A tryptophan on one of the target's strands lay at the heart of this binding site, among strand glutamates and tyrosines from a nearby loop and helix. The target was a leucine-rich repeat-containing protein from Candidatus Electronema aureum, possibly just one domain of it, and the binder was an antibody Fv. All structures and effects described here were computed, with the predicted interface as the basis for comparison, and none was measured.

Target sequence: MSKEEALRRIKEAAETGATELNLDFQKLTELPLELFQLTNLTCLALVHNHLTSLPPEIVQLTNLRELWLYGNPLTSPPIEIAYKGIKAIREYFAAAKEGTKE

Starting antibody: VH: EVQLVESGGGLVQPGRSLRLSCAASGFTFSDKHMHWVRQAPGKGLEWVSGISSGGRMIGYADSVKGRFTISRDNAKNSLYLQMNSLRAEDTALYYCAKVNSGESFGGIALDVWGQGTMVTVSS VL: DIQMTQSPSSVSASVGDRVTITCRATQGIKYLLAWYQQKPGKAPKLLIYAGSKLQSGVPSRFSGSGSGTDFTLTISSLQPEDFATYYCQQGYGITATFGGGTKVEIK

Backbone model:
Amino acid sequence: MSKEEALRRIKEAAETGATELNLDFQKLTELPLELFQLTNLTCLALVHNHLTSLPPEIVQLTNLRELWLYGNPLTSPPIEIAYKGIKAIREYFAAAKEGTKE
Amino acid sequence: EVQLVESGGGLVQPGRSLRLSCAASGFTFSDKHMHWVRQAPGKGLEWVSGISSGGRMIGYADSVKGRFTISRDNAKNSLYLQMNSLRAEDTALYYCAKVNSGESFGGIALDVWGQGTMVTVSS
Amino acid sequence: DIQMTQSPSSVSASVGDRVTITCRATQGIKYLLAWYQQKPGKAPKLLIYAGSKLQSGVPSRFSGSGSGTDFTLTISSLQPEDFATYYCQQGYGITATFGGGTKVEIK
Repeated sequence: MSKEEALRRIKEAAETGATELNLDFQKLTELPLELFQLTNLTCLALVHNHLTSLPPEIVQLTNLRELWLYGNPLTSPPIEIAYKGIKAIREYFAAAKEGTKE
Repeated sequence: EVQLVESGGGLVQPGRSLRLSCAASGFTFSDKHMHWVRQAPGKGLEWVSGISSGGRMIGYADSVKGRFTISRDNAKNSLYLQMNSLRAEDTALYYCAKVNSGESFGGIALDVWGQGTMVTVSS
Repeated sequence: DIQMTQSPSSVSASVGDRVTITCRATQGIKYLLAWYQQKPGKAPKLLIYAGSKLQSGVPSRFSGSGSGTDFTLTISSLQPEDFATYYCQQGYGITATFGGGTKVEIK
């Protein structure tokens, strides 16, 4: 299955210090935890996977400027927020965090 | 000033190859996704290929997939299109174009275009 | 592959007219659509991106609307410099598709 290919690509990106990672069409239902160690990433492509949610850990990718999410069944964050890009996604998670502290 | 200048077009026979170049200036080339768009004489615009700022994400139109290769050299501020197995239907003016921001959050929008380089594929 | 159908293919209009051009995608593309103007012998010029956002330097008589599959470019009061061909383009990430174009001609 494509989880093994996704993990292979993540490992290669870690070894090379890659700033871009393509995980399009990998049939992912969730993101591998290893992904969130790739702090050099500026662009992450996740087009046409099976993701229903993004984990809050996505904000750990602080250099990320582009997150490509077209073709996923996202409900969290809401799809209209997700398609505005990584800045809107960070704001969504920041607002959710502040709401829980109340 | 932001400029894109294409070169490498010409007259070639079917089945032959050409390599197009696009020289970029006036912006940080390594921050921008880049695209090739073509226009056959008297016809509409046809997207050909795109490449991400770091070169790891690449897309091709079905009509050129397997025959054309997009590449970039960020140290030389240059974009390339290697066109193999050329056909008469590849005859067009080929434009190089850049995305209007460093982030692609609102979709692809091409704000600076070159003037194009003409490729004619004819016996 | 997402295909874009643009209509009409041409329109004859007079200065001052309201002109409406439509673009339809074969599947939903949210608001991820751009509009371009092209005059003969020149490269295309970006007018509208993200469905409705006006590119810097573009006159406010141009507006874009729509989402999902159906999109509209409107020129509220046609000016002499607006006689040109207009293209829609969908795209997200690294791939794109243009519509077939709409030629706006003087009546």

Numbering runs sequentially along each chain, without an antibody numbering scheme. In the starting design, which was the first lead, the target's tryptophan, W68, touched heavy H33 and M57 and light Y92 and I94. CDR-H2 hydrogen-bonded to target E20, while CDR-L1 reached target Y70 and Y83.

## Mutant 1: CDR-H3

Heavy F105→L had a negative predicted effect. The phenylalanine had only grazed target Y83 and K84, and the mutant could not be placed reliably. A flat ring may have suited this spot better than a branched chain, though such faint contacts explained little.

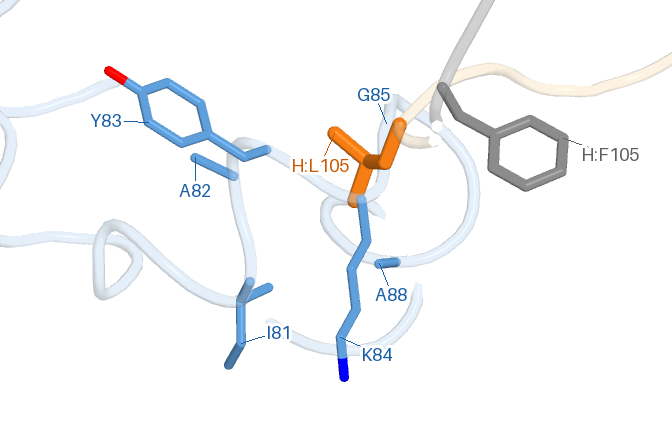
Heavy F105→L overlaid on the earlier pose near target Y83 and K84, with the old side chain gray, the new one orange and target residues blue. Dashes in these pictures mark polar contacts in a single prediction; the text goes by what most predictions agree on, which may be fewer bonds.

## Mutant 2: CDR-H2, L1 and L3

Heavy S53→K + light K30→D + light Y92→E was predicted to bind much more weakly, with no dependable pose. S53 had hydrogen-bonded to target E20, and K30 had rested on target Y83. Y92 had lain against target W68 and Y70 and bonded to the backbone of target L67 and L69. Losing that ring was a plausible cost, but was not tested separately.

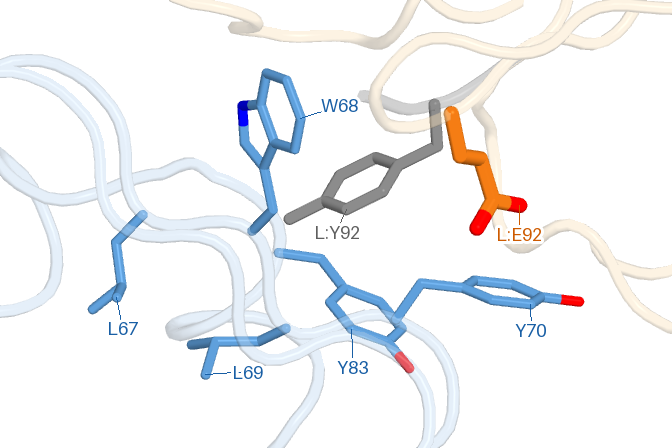
Light Y92→E overlaid on the earlier pose beside target L67, W68, L69 and Y70.

## Mutant 3: CDR-L3

With light G93→Y, predicted binding was weaker. The glycine had only brushed target W68, and the mutant's position was uncertain. A large ring may have crowded the tryptophan or distorted the loop.

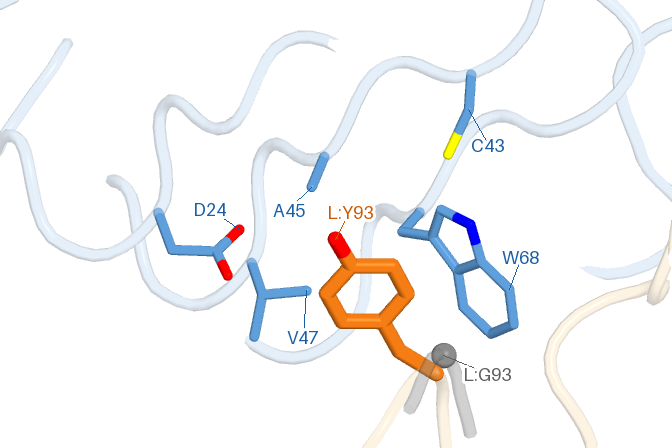
Light G93→Y near target A45, V47 and W68.

## Mutant 4: CDR-H2 and L1

For heavy G54→N + light Y31→A, the predicted effect was strongly negative, and no convincing complex emerged. The backbone of G54 had hydrogen-bonded to target E20, and Y31 to the backbone of target Y83. Alanine cannot make that side-chain bond, and asparagine may have strained CDR-H2; either could have contributed.

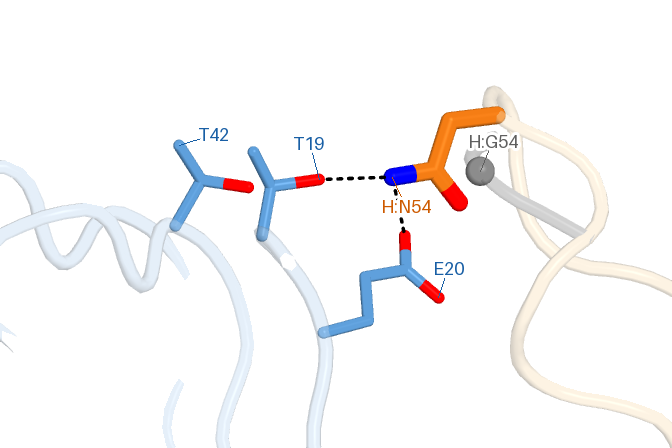
Heavy G54→N near target T19, E20 and T42.

## Mutant 5: CDR-H2

Heavy M57→I was predicted to bind much more tightly and became the current lead. Methionine had spread over target E20, N22, C43, A45 and W68, whereas isoleucine kept only E20, N22 and W68. Elsewhere, heavy R56 gained a salt bridge to target E12, light I29 met target Y70, and light Y92 packed against target L69. The shorter, stiffer side chain perhaps let the whole antibody seat better.

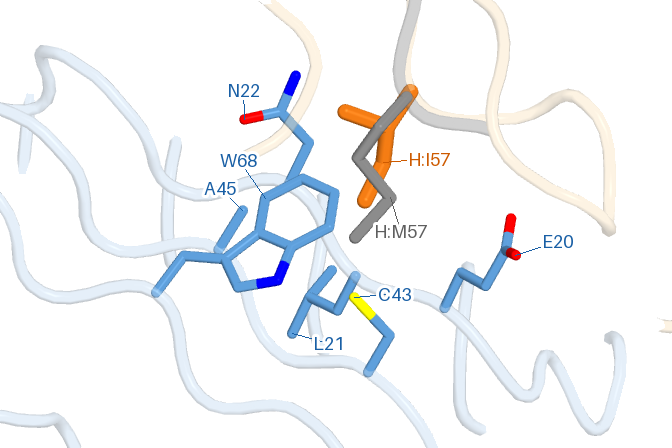
Heavy M57→I among target E20, N22, C43, A45 and W68.

## Mutant 6: CDR-H3

Heavy F105→Y left predicted binding essentially unchanged and was not kept. In the current lead, phenylalanine lay against target Y83 and K84. Tyrosine retained only K84, and the salt bridge from heavy R56 to target E12 disappeared. Keeping an aromatic ring apparently sufficed.

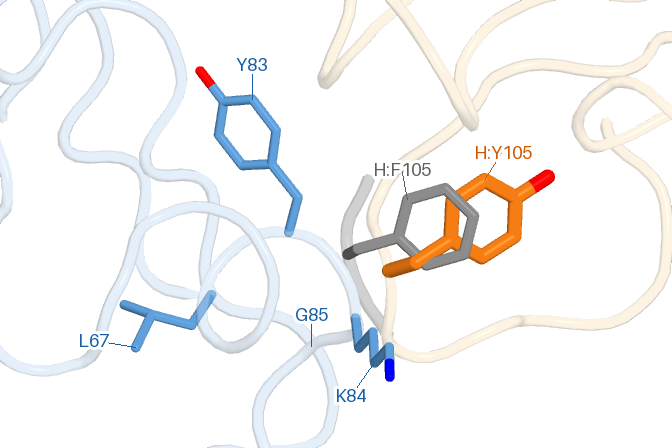
Heavy F105→Y beside target Y83 and K84.

## Mutant 7: CDR-H3

Predicted binding was far weaker with heavy G106→P. The glycine had made only glancing contact with target W68, and the mutant lacked a trustworthy pose. Proline restricts the backbone and removes its amide hydrogen, so it may have prevented the loop shape required.

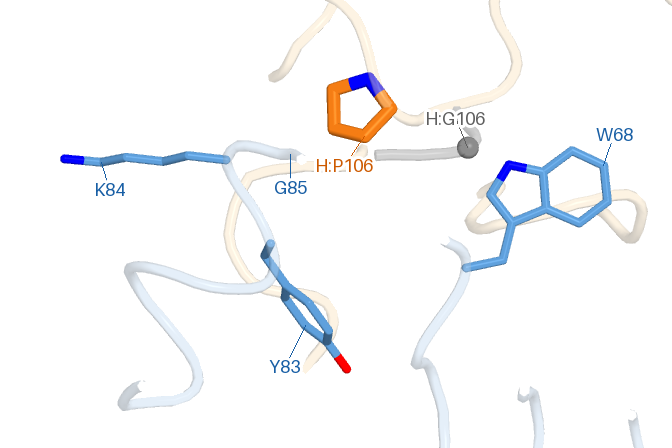
Heavy G106→P near target W68, Y83 and K84.

## Mutant 8: CDR-H2, H3 and L3

Heavy G55→Q + heavy S104→D + light G93→N had a large negative predicted effect and left the pose unresolved. G55 had skimmed target E20, G93 target W68, and S104 the patch around target R65, E66 and K84. These slight contacts did not explain the loss, although replacing glycines can disturb loop turns.

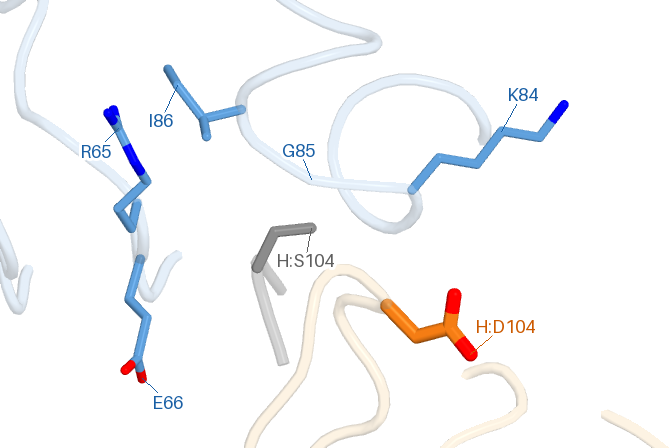
Heavy S104→D overlaid on the earlier pose near target R65, E66 and K84.

## Mutant 9: CDR-H2

Heavy G54→H was predicted to bind far more weakly. The glycine's backbone had bonded to target E20, while the mutant could not be positioned with confidence. This replacement stood alone and agreed with mutant 4, suggesting that the turn around E20 needed glycine's small size or backbone freedom.

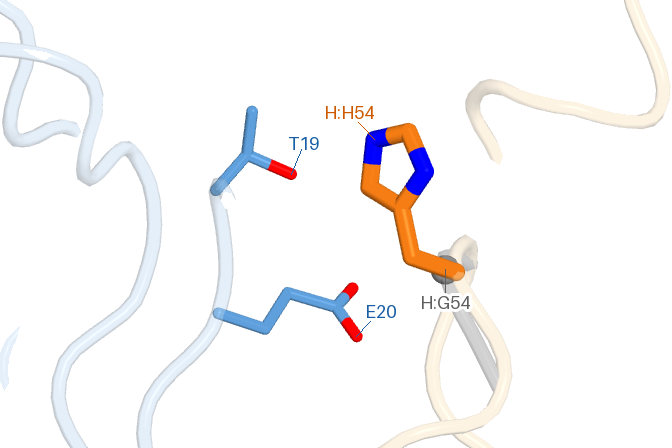
Heavy G54→H overlaid on the earlier pose beside target T19 and E20.

## Mutant 10: CDR-H3 and L1

The predicted effect of heavy F105→Y + light Y31→R was negative. Y31 had grazed target K84, but arginine found no lasting partner. As in mutant 6, Y105 kept only target K84, and heavy R56 lost its salt bridge. Light G28 gained a backbone bond to target Y70 and light K30 a contact with target Y83. Since F105→Y alone had been neutral, the unpaired arginine was the likelier cost here.

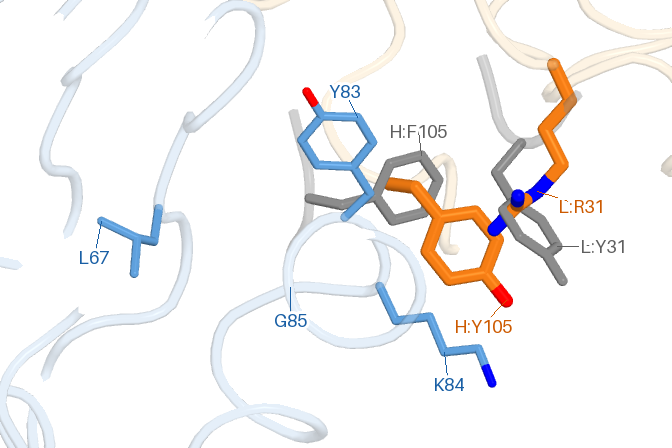
Heavy F105→Y and light Y31→R with target Y83, K84 and G85.

## Mutant 11: CDR-H1, H2 and H3

Heavy H33→Q + heavy I57→R + heavy F105→L made predicted binding much weaker, with no reliable placement. H33 had hydrogen-bonded to target E66 and, like I57, touched target W68, while F105 had rested on target Y83 and K84. The mutant altered both neighbors of the tryptophan and repeated an unfavorable leucine, so the causes could not be separated.

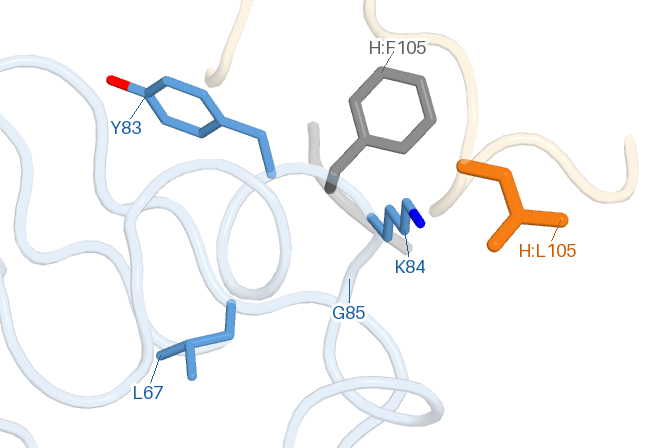
Heavy F105→L overlaid on the earlier pose near target Y83 and K84.

## Mutant 12: CDR-H2 and L3

Heavy G54→N + heavy I57→V + light Y92→E was predicted to bind much more weakly, and its pose was uncertain. Y92 had covered target V47, W68, L69 and Y70, a largely nonpolar patch that probably suited glutamate poorly. The mutant also changed the glycine bonded to target E20 and trimmed the isoleucine against target W68.

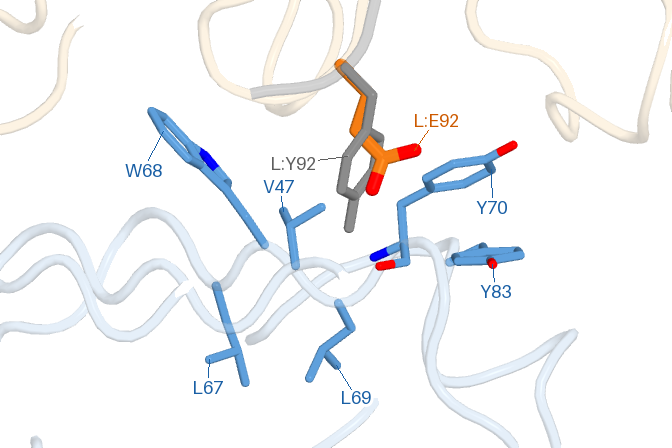
Light Y92→E overlaid on the earlier pose by target V47, W68, L69 and Y70.

## Mutant 13: CDR-H2 and H3

For heavy I57→M + heavy S104→H + heavy F105→L, the predicted effect was sharply negative, without a credible pose. The mutant gave up the isoleucine against target N22 and W68 and the ring against target Y83 and K84, both favored in earlier single comparisons. The part played by histidine, replacing a serine with little contact, remained unknown.

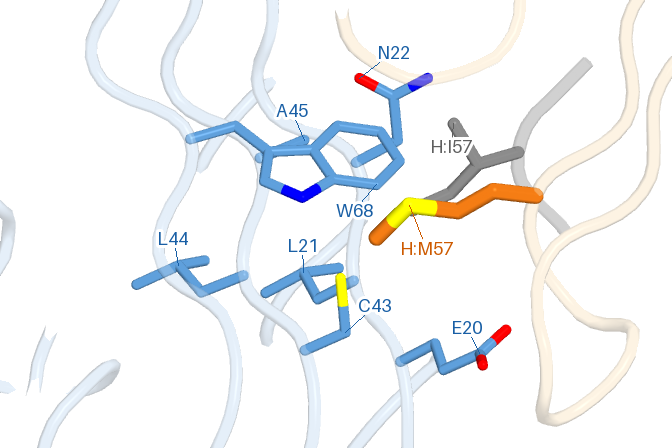
Heavy I57→M near target E20, N22, A45 and W68.

## Mutant 14: CDR-H2 and H3

With heavy S52→D + heavy S104→E, predicted binding was far weaker and the complex poorly defined. S52 had hydrogen-bonded to target E20, and S104 had sat loosely near target E66. Each new carboxylate may have been repelled by the neighboring glutamate.

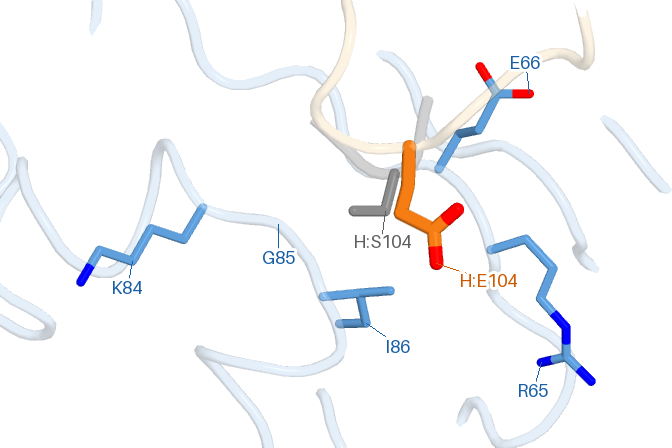
Heavy S104→E overlaid on the earlier pose near target R65, E66 and K84.

## Mutant 15: CDR-L3

Light I94→F had a strongly negative predicted effect. Isoleucine had packed against target W68, and the mutant yielded no dependable pose. Both side chains are hydrophobic, so size or shape was the likely problem.

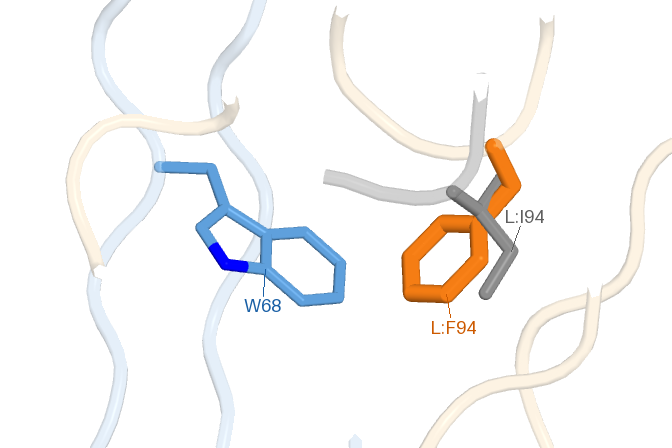
Light I94→F beside target W68.

## Mutant 16: CDR-H1, H3 and L1

Heavy H33→R + heavy F105→Y + light K30→E was predicted to bind more tightly and became the current lead. R33 formed a salt bridge to target E66, where histidine had made a hydrogen bond, and still touched target W68. K30 had lacked a steady partner, whereas E30 packed against and hydrogen-bonded to target Y83. Y105 only brushed target Y83 and K84.

CDR-L1 contacts shifted: light G28 and L32 engaged target Y70 in place of light Q27 and I29, and light Y31 met target Y83. Heavy R56 lost its salt bridge. The new charged residues plausibly drove the gain, but neither was tested alone.

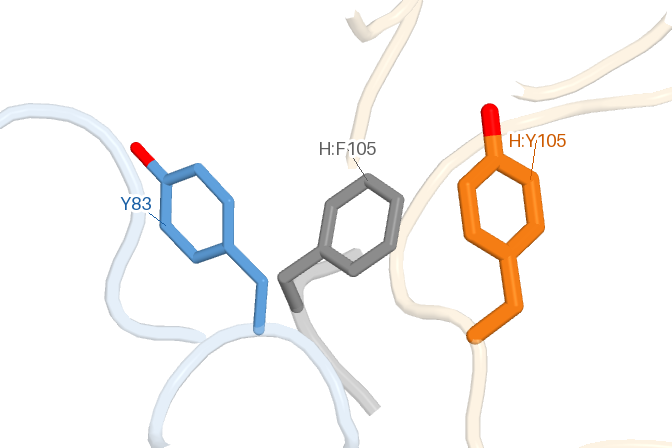
Heavy F105→Y near target Y83, with the old binder overlaid on the new pose.

## Mutant 17: CDR-L1

Light Y31→R had a positive predicted effect and was carried forward. Arginine preserved the tyrosine's packing against target Y83 and added a salt bridge to target E80. Light E30 lost its packing on that same Y83, but heavy Y105 gained contact with target L69 and Y70, including a backbone-to-backbone bond with L69. The arginine had found no partner in mutant 10, so its value seemed to depend on context, perhaps on having glutamate next door in place of lysine.

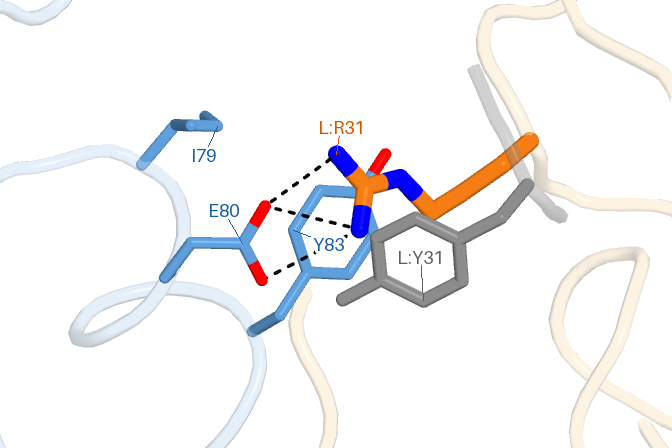
Light Y31→R with target I79, E80 and Y83.

## Mutant 18: CDR-H2 and L1

Predicted binding was stronger with heavy R56→S + light I29→L, and both were kept. Serine retained the arginine's backbone bond to target E20 and added a side-chain hydrogen bond to it. Light position 29 only grazed target Y70 before and after. The contacts pointed toward the serine, though the pair was never separated.

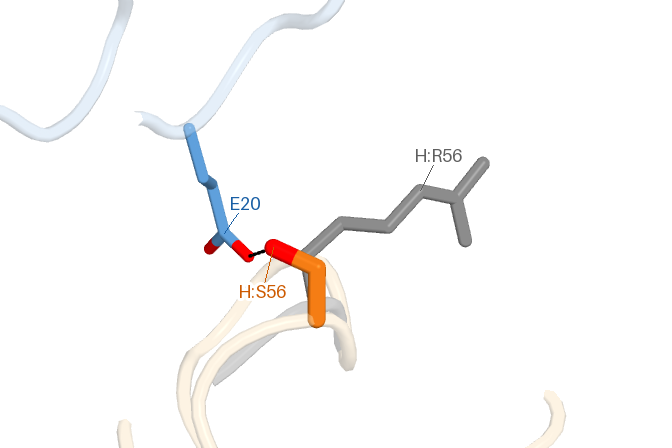
Heavy R56→S beside target E20.

## The final design

Mutant 18 was the best overall and was predicted to bind far more tightly than the start, with a confidently modelled interface. It carried heavy H33→R + R56→S + M57→I + F105→Y and light I29→L + K30→E + Y31→R.

Final antibody: VH: EVQLVESGGGLVQPGRSLRLSCAASGFTFSDKRMHWVRQAPGKGLEWVSGISSGGSIIGYADSVKGRFTISRDNAKNSLYLQMNSLRAEDTALYYCAKVNSGESYGGIALDVWGQGTMVTVSS VL: DIQMTQSPSSVSASVGDRVTITCRATQGLERLLAWYQQKPGKAPKLLIYAGSKLQSGVPSRFSGSGSGTDFTLTISSLQPEDFATYYCQQGYGITATFGGGTKVEIK

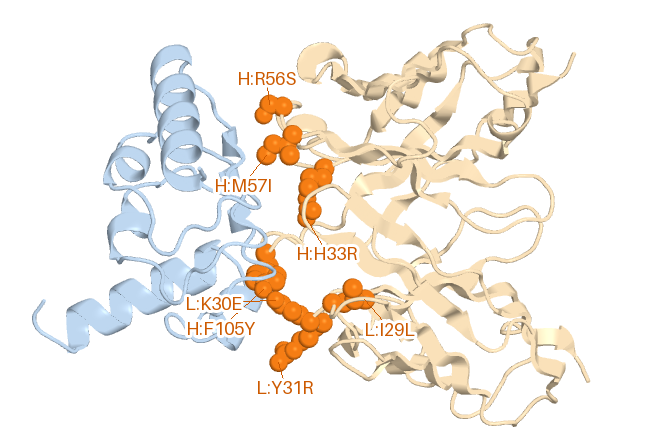
The whole final complex, with the target pale blue, the binder pale orange and side chains differing from the start as orange spheres.

## What the target wanted

The predictions favored a close fit around target W68, with isoleucines at heavy 57 and light 94 and a tyrosine at light 92 covering neighboring target V47, H48 and Y70. An aromatic ring was preferred at heavy 105, where tyrosine finally lay against target L69, Y70, A82 and Y83.

Target E20 was best met by small hydrogen-bond donors: the serines at heavy 52 and 56 and the glycine backbones at heavy 54 and 55. Complementary charges surrounded this core, pairing heavy R33 with target E66, light R31 with target E80 and heavy D31 with target R65, while light E30 hydrogen-bonded to target Y83.

Single replacements argued against bulk at heavy 54 and light 93 or 94, proline at heavy 106 and leucine at heavy 105. Less certainly, combined replacements argued against acidic residues at heavy 52, heavy 104 and light 92. Arginine at light 31 was favored only where it reached its acidic partner.